# Nanobody variants against PlyM22

The site on PlyM22 posed an awkward chemical problem: it consisted mostly of loops, with several aspartates scattered among nonpolar and aromatic side chains. A binder had to cover this surface while compensating its charged groups and exposed backbone for the water they lost. All structures and outcomes described here were computed, and no binding was measured.

Target sequence: MARAKGLSRNMAAFLDMIGWSEIGDKLLAVSDDGYNVIVGSTPTKPKLFDDYAAHPQIYVKSVNSTAAGRYQILGKYATHYMAQLKLPDFAPASQDKIAIQLIRECKAVQLIEDGHIGRAITACKSRWASFEGAGYGQREHSIDDLISHFIAYGGVLAK

Starting nanobody (VHH): EVQLVESGGGVVQPGRSLRLSCAASGFTFAHLAMHWVRQAPGKGLEWIGNIYATGTTNYNPSLKSLVTISRDDSTNTLYLQMNSLRAEDTAIYYCARPGRFVMDSGDYLRSLEYWGKGTLVTVSS

Predicted structure:
């Protein structure tokens, strides 16, 4: 579950949905709720970083990525957004704030707050490879599955 | 400088409970997973468990029912609650933290870089 303070019900649920989508239930359970996960991890062979002082900045050649944490944030994006948002670390609350800023740049914050989650997922598909239609050649979850998890995490759809 | 100082050890009767504390300084405690390890007389190191920054705990399966690990990030303090103590729980108890790099697998002992001096717990009637 998301750790930043002052989150709306729907924003917290949307972050939890992203965490499920990017990390998966099994790997979430064997890690620090996904926050310490290095890309290329599996539930039986997790690769975890141990210090939240900064993004680990580890390049994993087999998947050509530096993604880390609950929202699988690339090393260069972490550097950029930590500076922009004046974040003191890469701890769980800081990772949540970076993800929210990515959502904001997709113009999806109001969509989420209003419960237009299918539209919010579509707006954010360029940011998370596991979203339907992302097109990065990785496992994608359907919008229906994503919405189901958003609801399971306590999110509320628009009427 | 990293410092880890265990306290709360002593002589206790079998069946009793004991809470150990570890005061941490010299680093940002809230950023790190923290661990408890013990060493019985004449034995090797035995990992007890850890607690991640979010409060998620993992335990040695053989000790899971006997111990609870907690942390208070506002006081930089790690705790070990032990219940129903037995003679075989007599050991030096250490708190430890990992280094700053990636930990692969569940071999927690290899990742631990900084250790306290330990506190002795003797379970004796």
């Amino acid at each position: 579950m998301a750790r930043a303070k002052g989150l709306s019900r729907n924003m917290a649920a949307f972050l939890d949905m992203i965490g499920w989508s990017e990390i998966g239930d099994k790997l979430l359970a064997v890690s620090d709720d996904g926050y310490n996960v290095i890309v290329g991890s599996t539930p039986t062979k997790p690769k975890l970083f141990d210090d939240y002082a900064a993004h680990p900045q580890i390049y994993v050649k087999s998947v050509n990525s530096t993604a880390a944490g609950r929202y699988q944030i690339l090393g260069k994006y972490a550097t950029h957004y930590m500076a922009q948002l004046k974040l003191p670390d890469f701890a769980p609350a800081s990772q949540d704030k970076i993800a929210i800023q990515l959502i904001r740049e997709c113009k999806a914050v109001q969509l989420i707050e209003d419960g237009h989650i299918g539209r919010a997922i579509t707006a954010c598909k360029s940011r998370w490879a596991s979203f339907e239609g992302a097109g990065y050649g990785q496992r994608e979850h359907s919008i229906d599955d994503l919405i189901s998890h958003f609801i399971a995490y306590g999110g509320v759809l628009a009427k | 400088e990293v410092q880890l100082v265990e306290s709360g050890g002593g002589v206790v009767q079998p069946g009793r409970s004991l809470r150990l504390s570890c005061a941490a300084s010299g680093f940002t405690f809230a950023h790190l997973a923290m661990h408890w390890v013990r060493q019985a007389p004449g034995k090797g190191l035995e990992w007890i468990g850890n607690i991640y920054a979010t409060g998620t705990t993992n335990y040695n399966p053989s000790l899971k029912s006997l111990v609870t690990i907690s942390r208070d990030d506002s006081t930089n303090t790690l705790y070990l609650q032990m219940n129903s103590l037995r003679a075989e729980d007599t050991a030096i108890y250490y708190c430890a933290r990992p280094g700053r790099f990636v930990m692969d697998s569940g071999d927690y002992l290899r990742s631990l870089e900084y250790w306290g001096k330990g506190t002795l717990v003797t379970v004796s009637s």

Residues were numbered sequentially along each chain, without an antibody numbering scheme. Each candidate was compared with the incumbent, the best design up to that point.

## T54K

Replacing Thr54 in the binder's CDR2 with lysine was predicted to impair binding severely. Threonine had rested against target Arg3, Asp32 and Pro92 and hydrogen-bonded to Asp32, whereas the lysine candidate could not be placed reliably. Although lysine can pair with aspartate, it may have been too long for this spot.

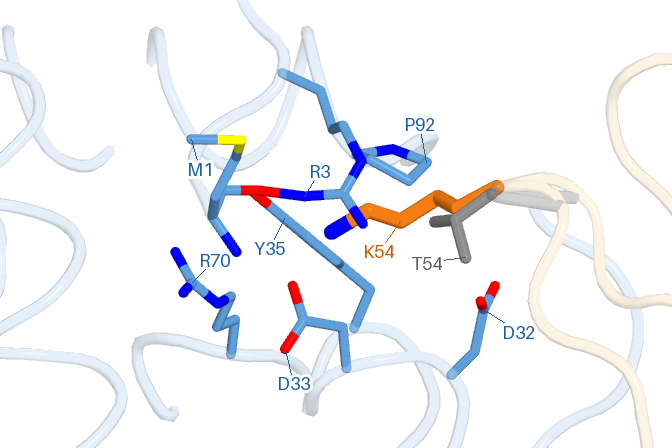
T54K laid onto the earlier pose, with the old side chain in gray, the new in orange, and target residues including Arg3, Asp32 and Pro92 in blue. These views use one predicted model apiece and draw its polar contacts as dashes; the text follows the consensus of the predictions, so the two can differ.

## Y52R

Y52R, also in CDR2, was predicted to impair binding greatly. The binder's Tyr52 had lain against target Ser31 and Asp32, and no dependable complex emerged with arginine. A positive charge near Asp32 was apparently no substitute for the flat ring.

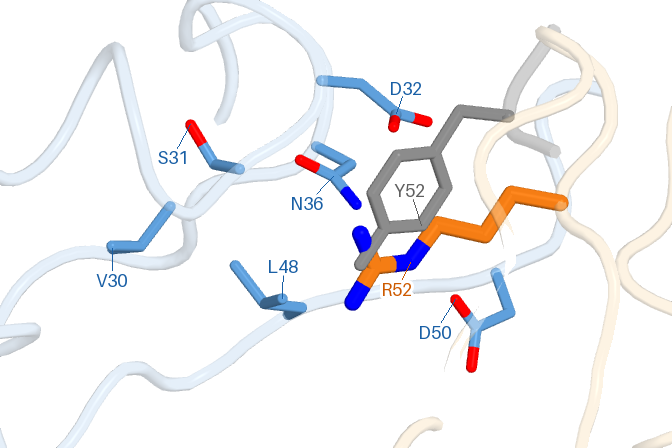
Y52R with target Val30, Ser31, Asp32 and Asn36.

## H31V

In CDR1, H31V was predicted to impair binding. His31 had made a backbone-to-backbone hydrogen bond with the target's Tyr52, contacted that residue along with target Ala53 and Asp89, and hydrogen-bonded to Asp89. The valine candidate's placement was uncertain. Its side chain cannot form hydrogen bonds, which may explain the loss.

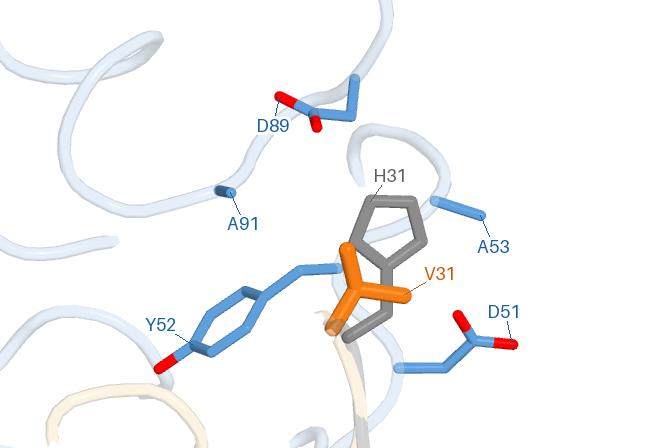
H31V with target Tyr52, Ala53 and Asp89.

## H31G

With H31G, the predicted impairment of binding was large. Glycine removed the ring that had sat by target Tyr52, Ala53 and Asp89, and left no trustworthy binding geometry. It probably cost more than valine because it offered no side-chain surface and also loosened the loop.

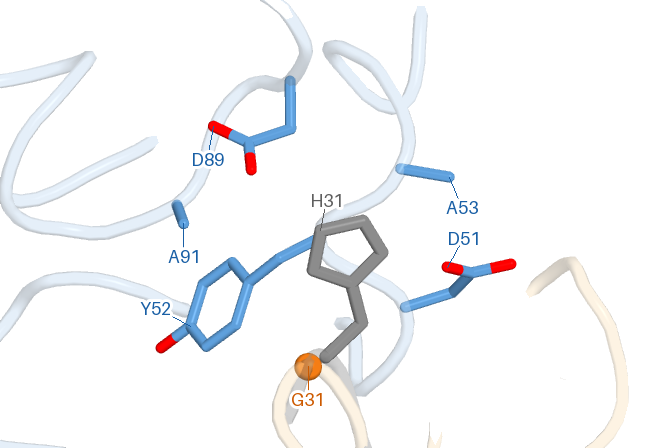
H31G beside target Tyr52, Ala53 and Asp89.

## T54M

Methionine at binder position 54 was predicted to impair binding sharply. Threonine's fit among target Arg3, Asp32 and Pro92 gave way to an unreliable model. Since methionine is long but neutral, lysine's charge seemed unlikely to be the whole problem: both mutations added length and removed a hydroxyl.

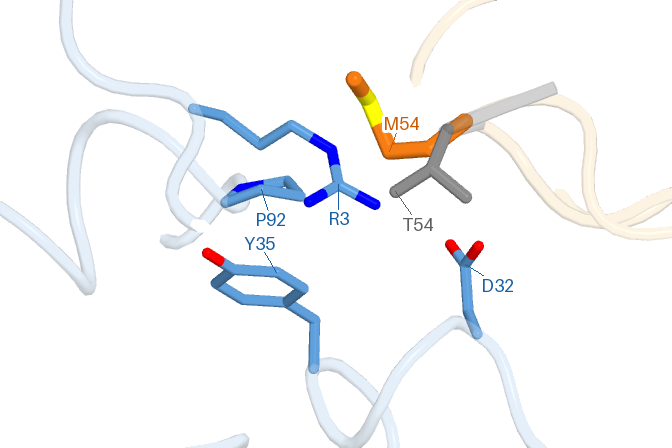
T54M among target Arg3, Asp32, Tyr35 and Pro92.

## Y52S

The CDR2 mutation Y52S was predicted to impair binding heavily. Serine retained a hydroxyl but lacked the ring that had covered target Ser31 and Asp32, and the candidate had no well-defined position on the target. A hydroxyl on so short a side chain presumably could not do tyrosine's job.

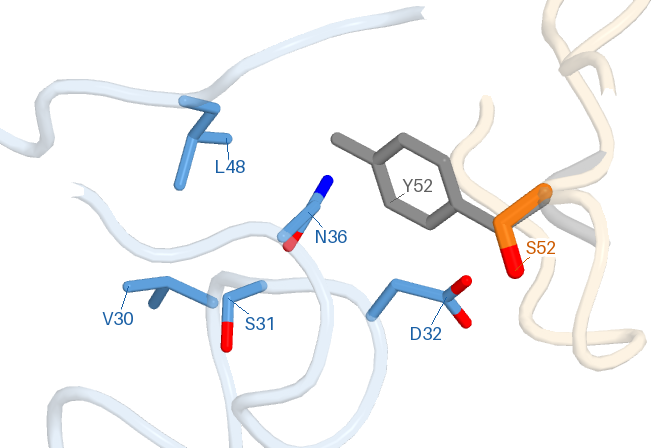
Y52S laid onto the earlier pose, near target Ser31, Asp32 and Asn36.

## G106F

In CDR3, G106F was predicted to improve binding, and this candidate replaced the starting design as the incumbent. Gly106 had made no consistent contact with the target, while phenylalanine reached target Val30 and Pro46. Both are nonpolar, so the gain plausibly came from burying hydrophobic surface that glycine had left uncovered.

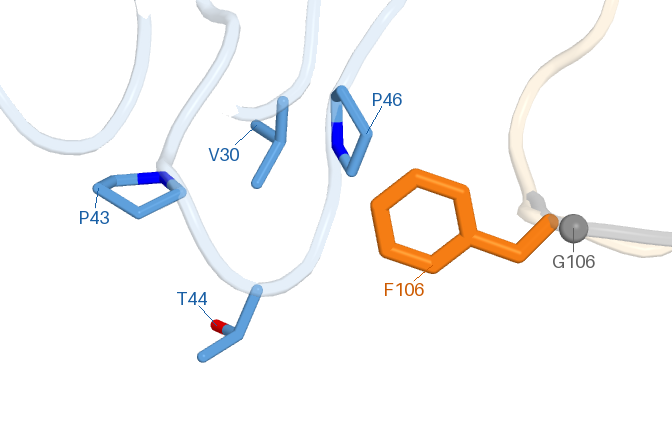
G106F with target Val30, Pro43, Thr44 and Pro46.

## L32F

Exchanging Leu32 in CDR1 for phenylalanine was predicted to improve binding, making L32F+G106F the incumbent. Leucine had touched only target Asp51, whereas the ring spanned Asp50 and Asp51. Elsewhere, binder Thr54 gained contact with target Tyr35. The broader side chain may have fitted this acidic loop better, helped by the weakly positive edge of an aromatic ring.

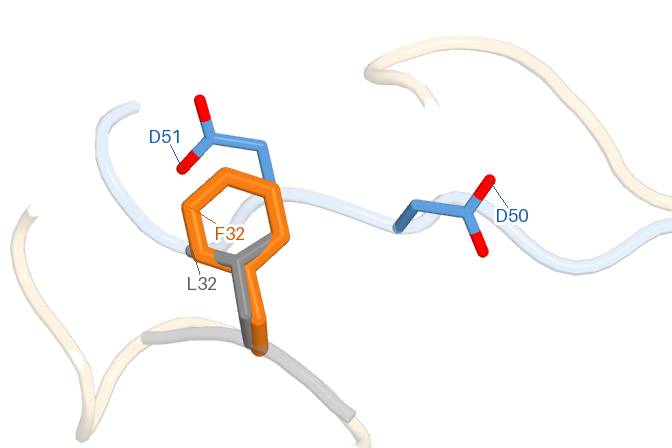
L32F beside target Asp50 and Asp51.

## G99H

Histidine in place of CDR3 Gly99 was predicted to impair binding and was not kept. Both residues only grazed target Asp50, so the contacts did not explain the result.

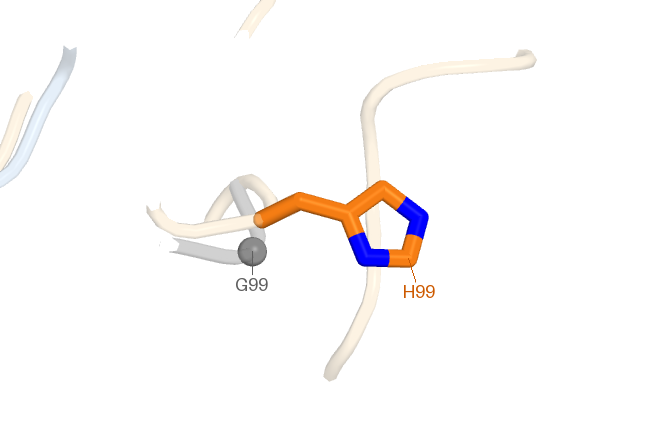
G99H, with no target residue close enough to be drawn.

## T54S

The CDR2 mutation T54S was predicted to impair binding. In the incumbent, Thr54 nestled among target Arg3, Asp32, Tyr35 and Pro92, with hydrogen bonds to Asp32 that involved both backbone and side chain. Serine still bonded to Asp32 and added hydrogen bonds to Arg3, but packed against Arg3 alone. The extra polar contacts apparently did not repay the loss of threonine's methyl group.

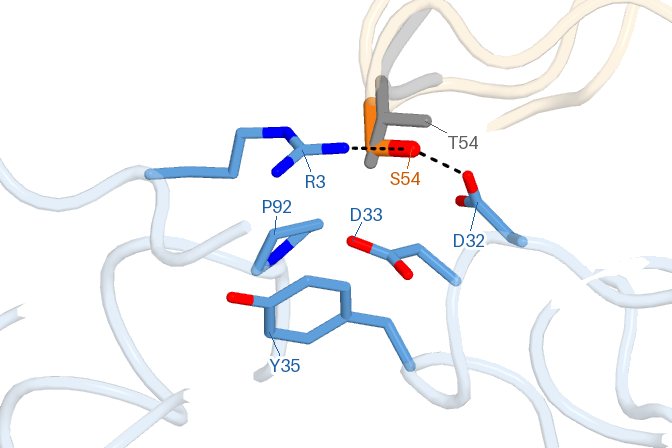
T54S with target Arg3, Asp32, Tyr35 and Pro92.

## Y52A

Trimming the binder's Tyr52 to alanine was predicted to impair binding severely. Without the ring that had met target Ser31 and Asp32, the complex could not be modelled with confidence. Long and charged, small and polar, and small and nonpolar replacements had all fared badly, which suggested a need for tyrosine's shape.

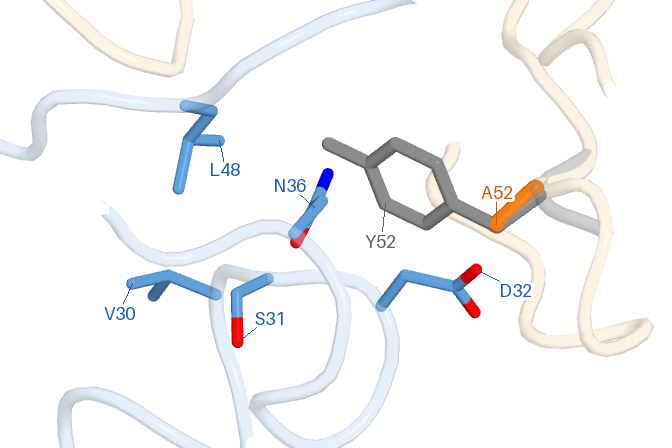
Y52A laid onto the earlier pose, near target Val30, Ser31 and Asp32.

## T54D

For T54D, a large impairment of binding was predicted. Threonine had fitted against target Arg3, Asp32, Tyr35 and Pro92, but aspartate yielded no credible arrangement. Though similar in size, it lacks both the methyl and the hydroxyl, and repulsion from Asp32 may have outweighed any attraction to Arg3.

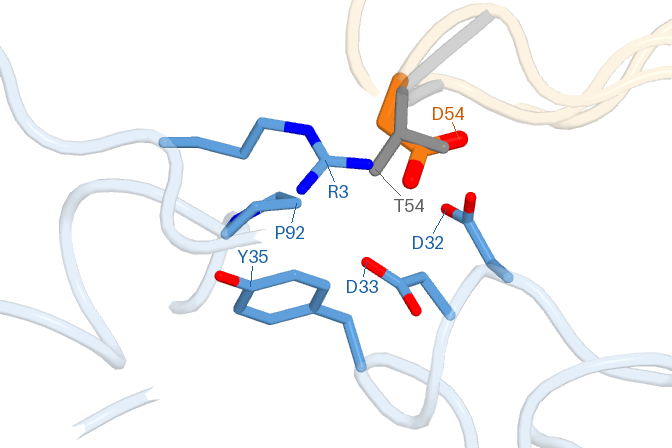
T54D laid onto the earlier pose, among target Arg3, Asp32, Asp33, Tyr35 and Pro92.

## H31G on L32F+G106F

Made in the L32F+G106F incumbent, H31G was predicted to impair binding greatly. His31 had still engaged target Tyr52, Ala53 and Asp89, and glycine again left the nanobody's placement in doubt. The added phenylalanines evidently had not made the histidine dispensable.

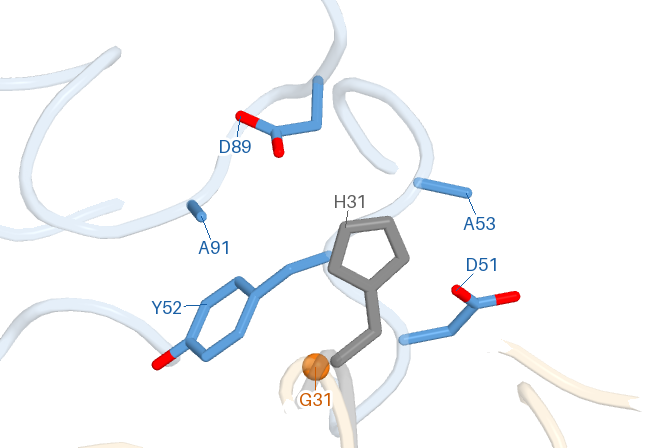
H31G with target Asp51, Tyr52, Ala53 and Asp89.

## F101G

Replacing Phe101 in CDR3 with glycine was predicted to improve binding greatly, and the mutation was carried forward. Phenylalanine had merely brushed target Leu48, Phe49 and Asp50. Glycine instead hydrogen-bonded to Asp50, including a bond between the two backbones. Binder Arg100 also regained the salt bridge with target Asp51 seen in the starting design. Removing a bulky, little-used ring probably let the main chain approach the target, perhaps aided by glycine's wider range of backbone angles.

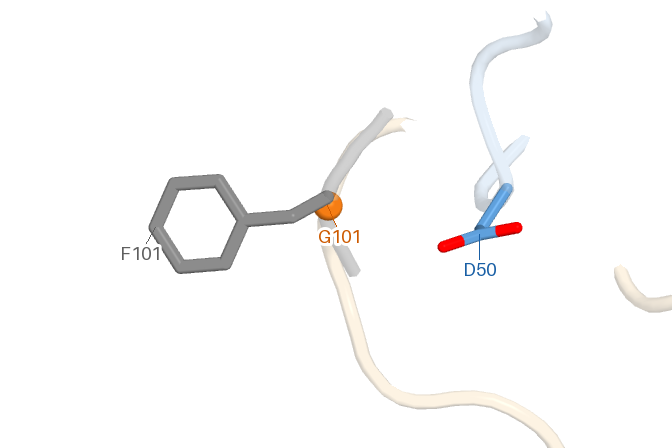
F101G beside target Asp50.

## M103I

The CDR3 mutation M103I was predicted to impair binding, so the incumbent stood. Both residues made a backbone-to-backbone hydrogen bond with target Leu48, but methionine also leaned on Leu48, whereas isoleucine lay against target Asp50. Trading a hydrophobic neighbor for a charged one was a likely cause.

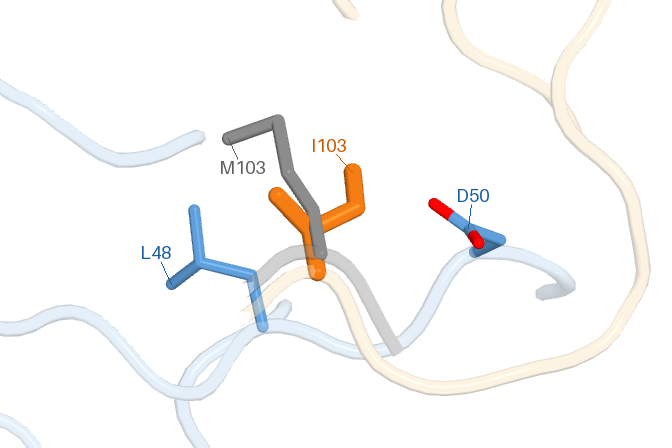
M103I with target Leu48 and Asp50.

## L32F+F101G+G106F

The best design overall carried L32F+F101G+G106F, which together were predicted to improve binding greatly over the start. Its interface was modelled with confidence.

Final sequence: EVQLVESGGGVVQPGRSLRLSCAASGFTFAHFAMHWVRQAPGKGLEWIGNIYATGTTNYNPSLKSLVTISRDDSTNTLYLQMNSLRAEDTAIYYCARPGRGVMDSFDYLRSLEYWGKGTLVTVSS

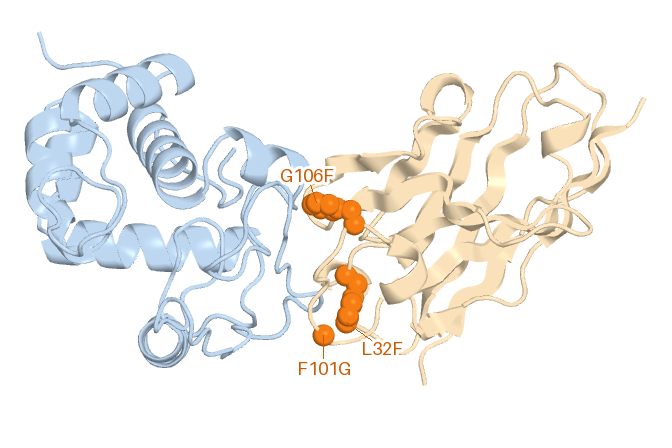
The whole final complex, with the target in pale blue, the binder in pale orange, and the side chains that differ from the start as orange spheres.

In the binder's CDR1, the predictions favored histidine at 31, hydrogen-bonded to target Asp89, and an aromatic ring at 32 across target Asp50 and Asp51. In CDR2, they favored tyrosine at 52 against target Ser31 and Asp32, and threonine at 54, whose compact pairing of hydroxyl and methyl was matched by no replacement tried.

In CDR3, they favored backbone pairing with target Asp50 and Leu48, through glycine at 101 and flexible, nonpolar methionine at 103. A large hydrophobic side chain at 106 covered target Val30, Thr44 and Pro46. Binder Arg100 supplied a salt bridge to target Asp51, though no mutation tested its contribution.

The predictions argued against removing the rings at binder positions 31 and 52, lengthening, trimming or charging residue 54, placing bulky residues at 99 or 101, and using branched isoleucine at 103. Acidic as the site was, the positive charges tried in CDR2 fared badly, and the predicted gains came with added aromatic contact and backbone hydrogen bonding.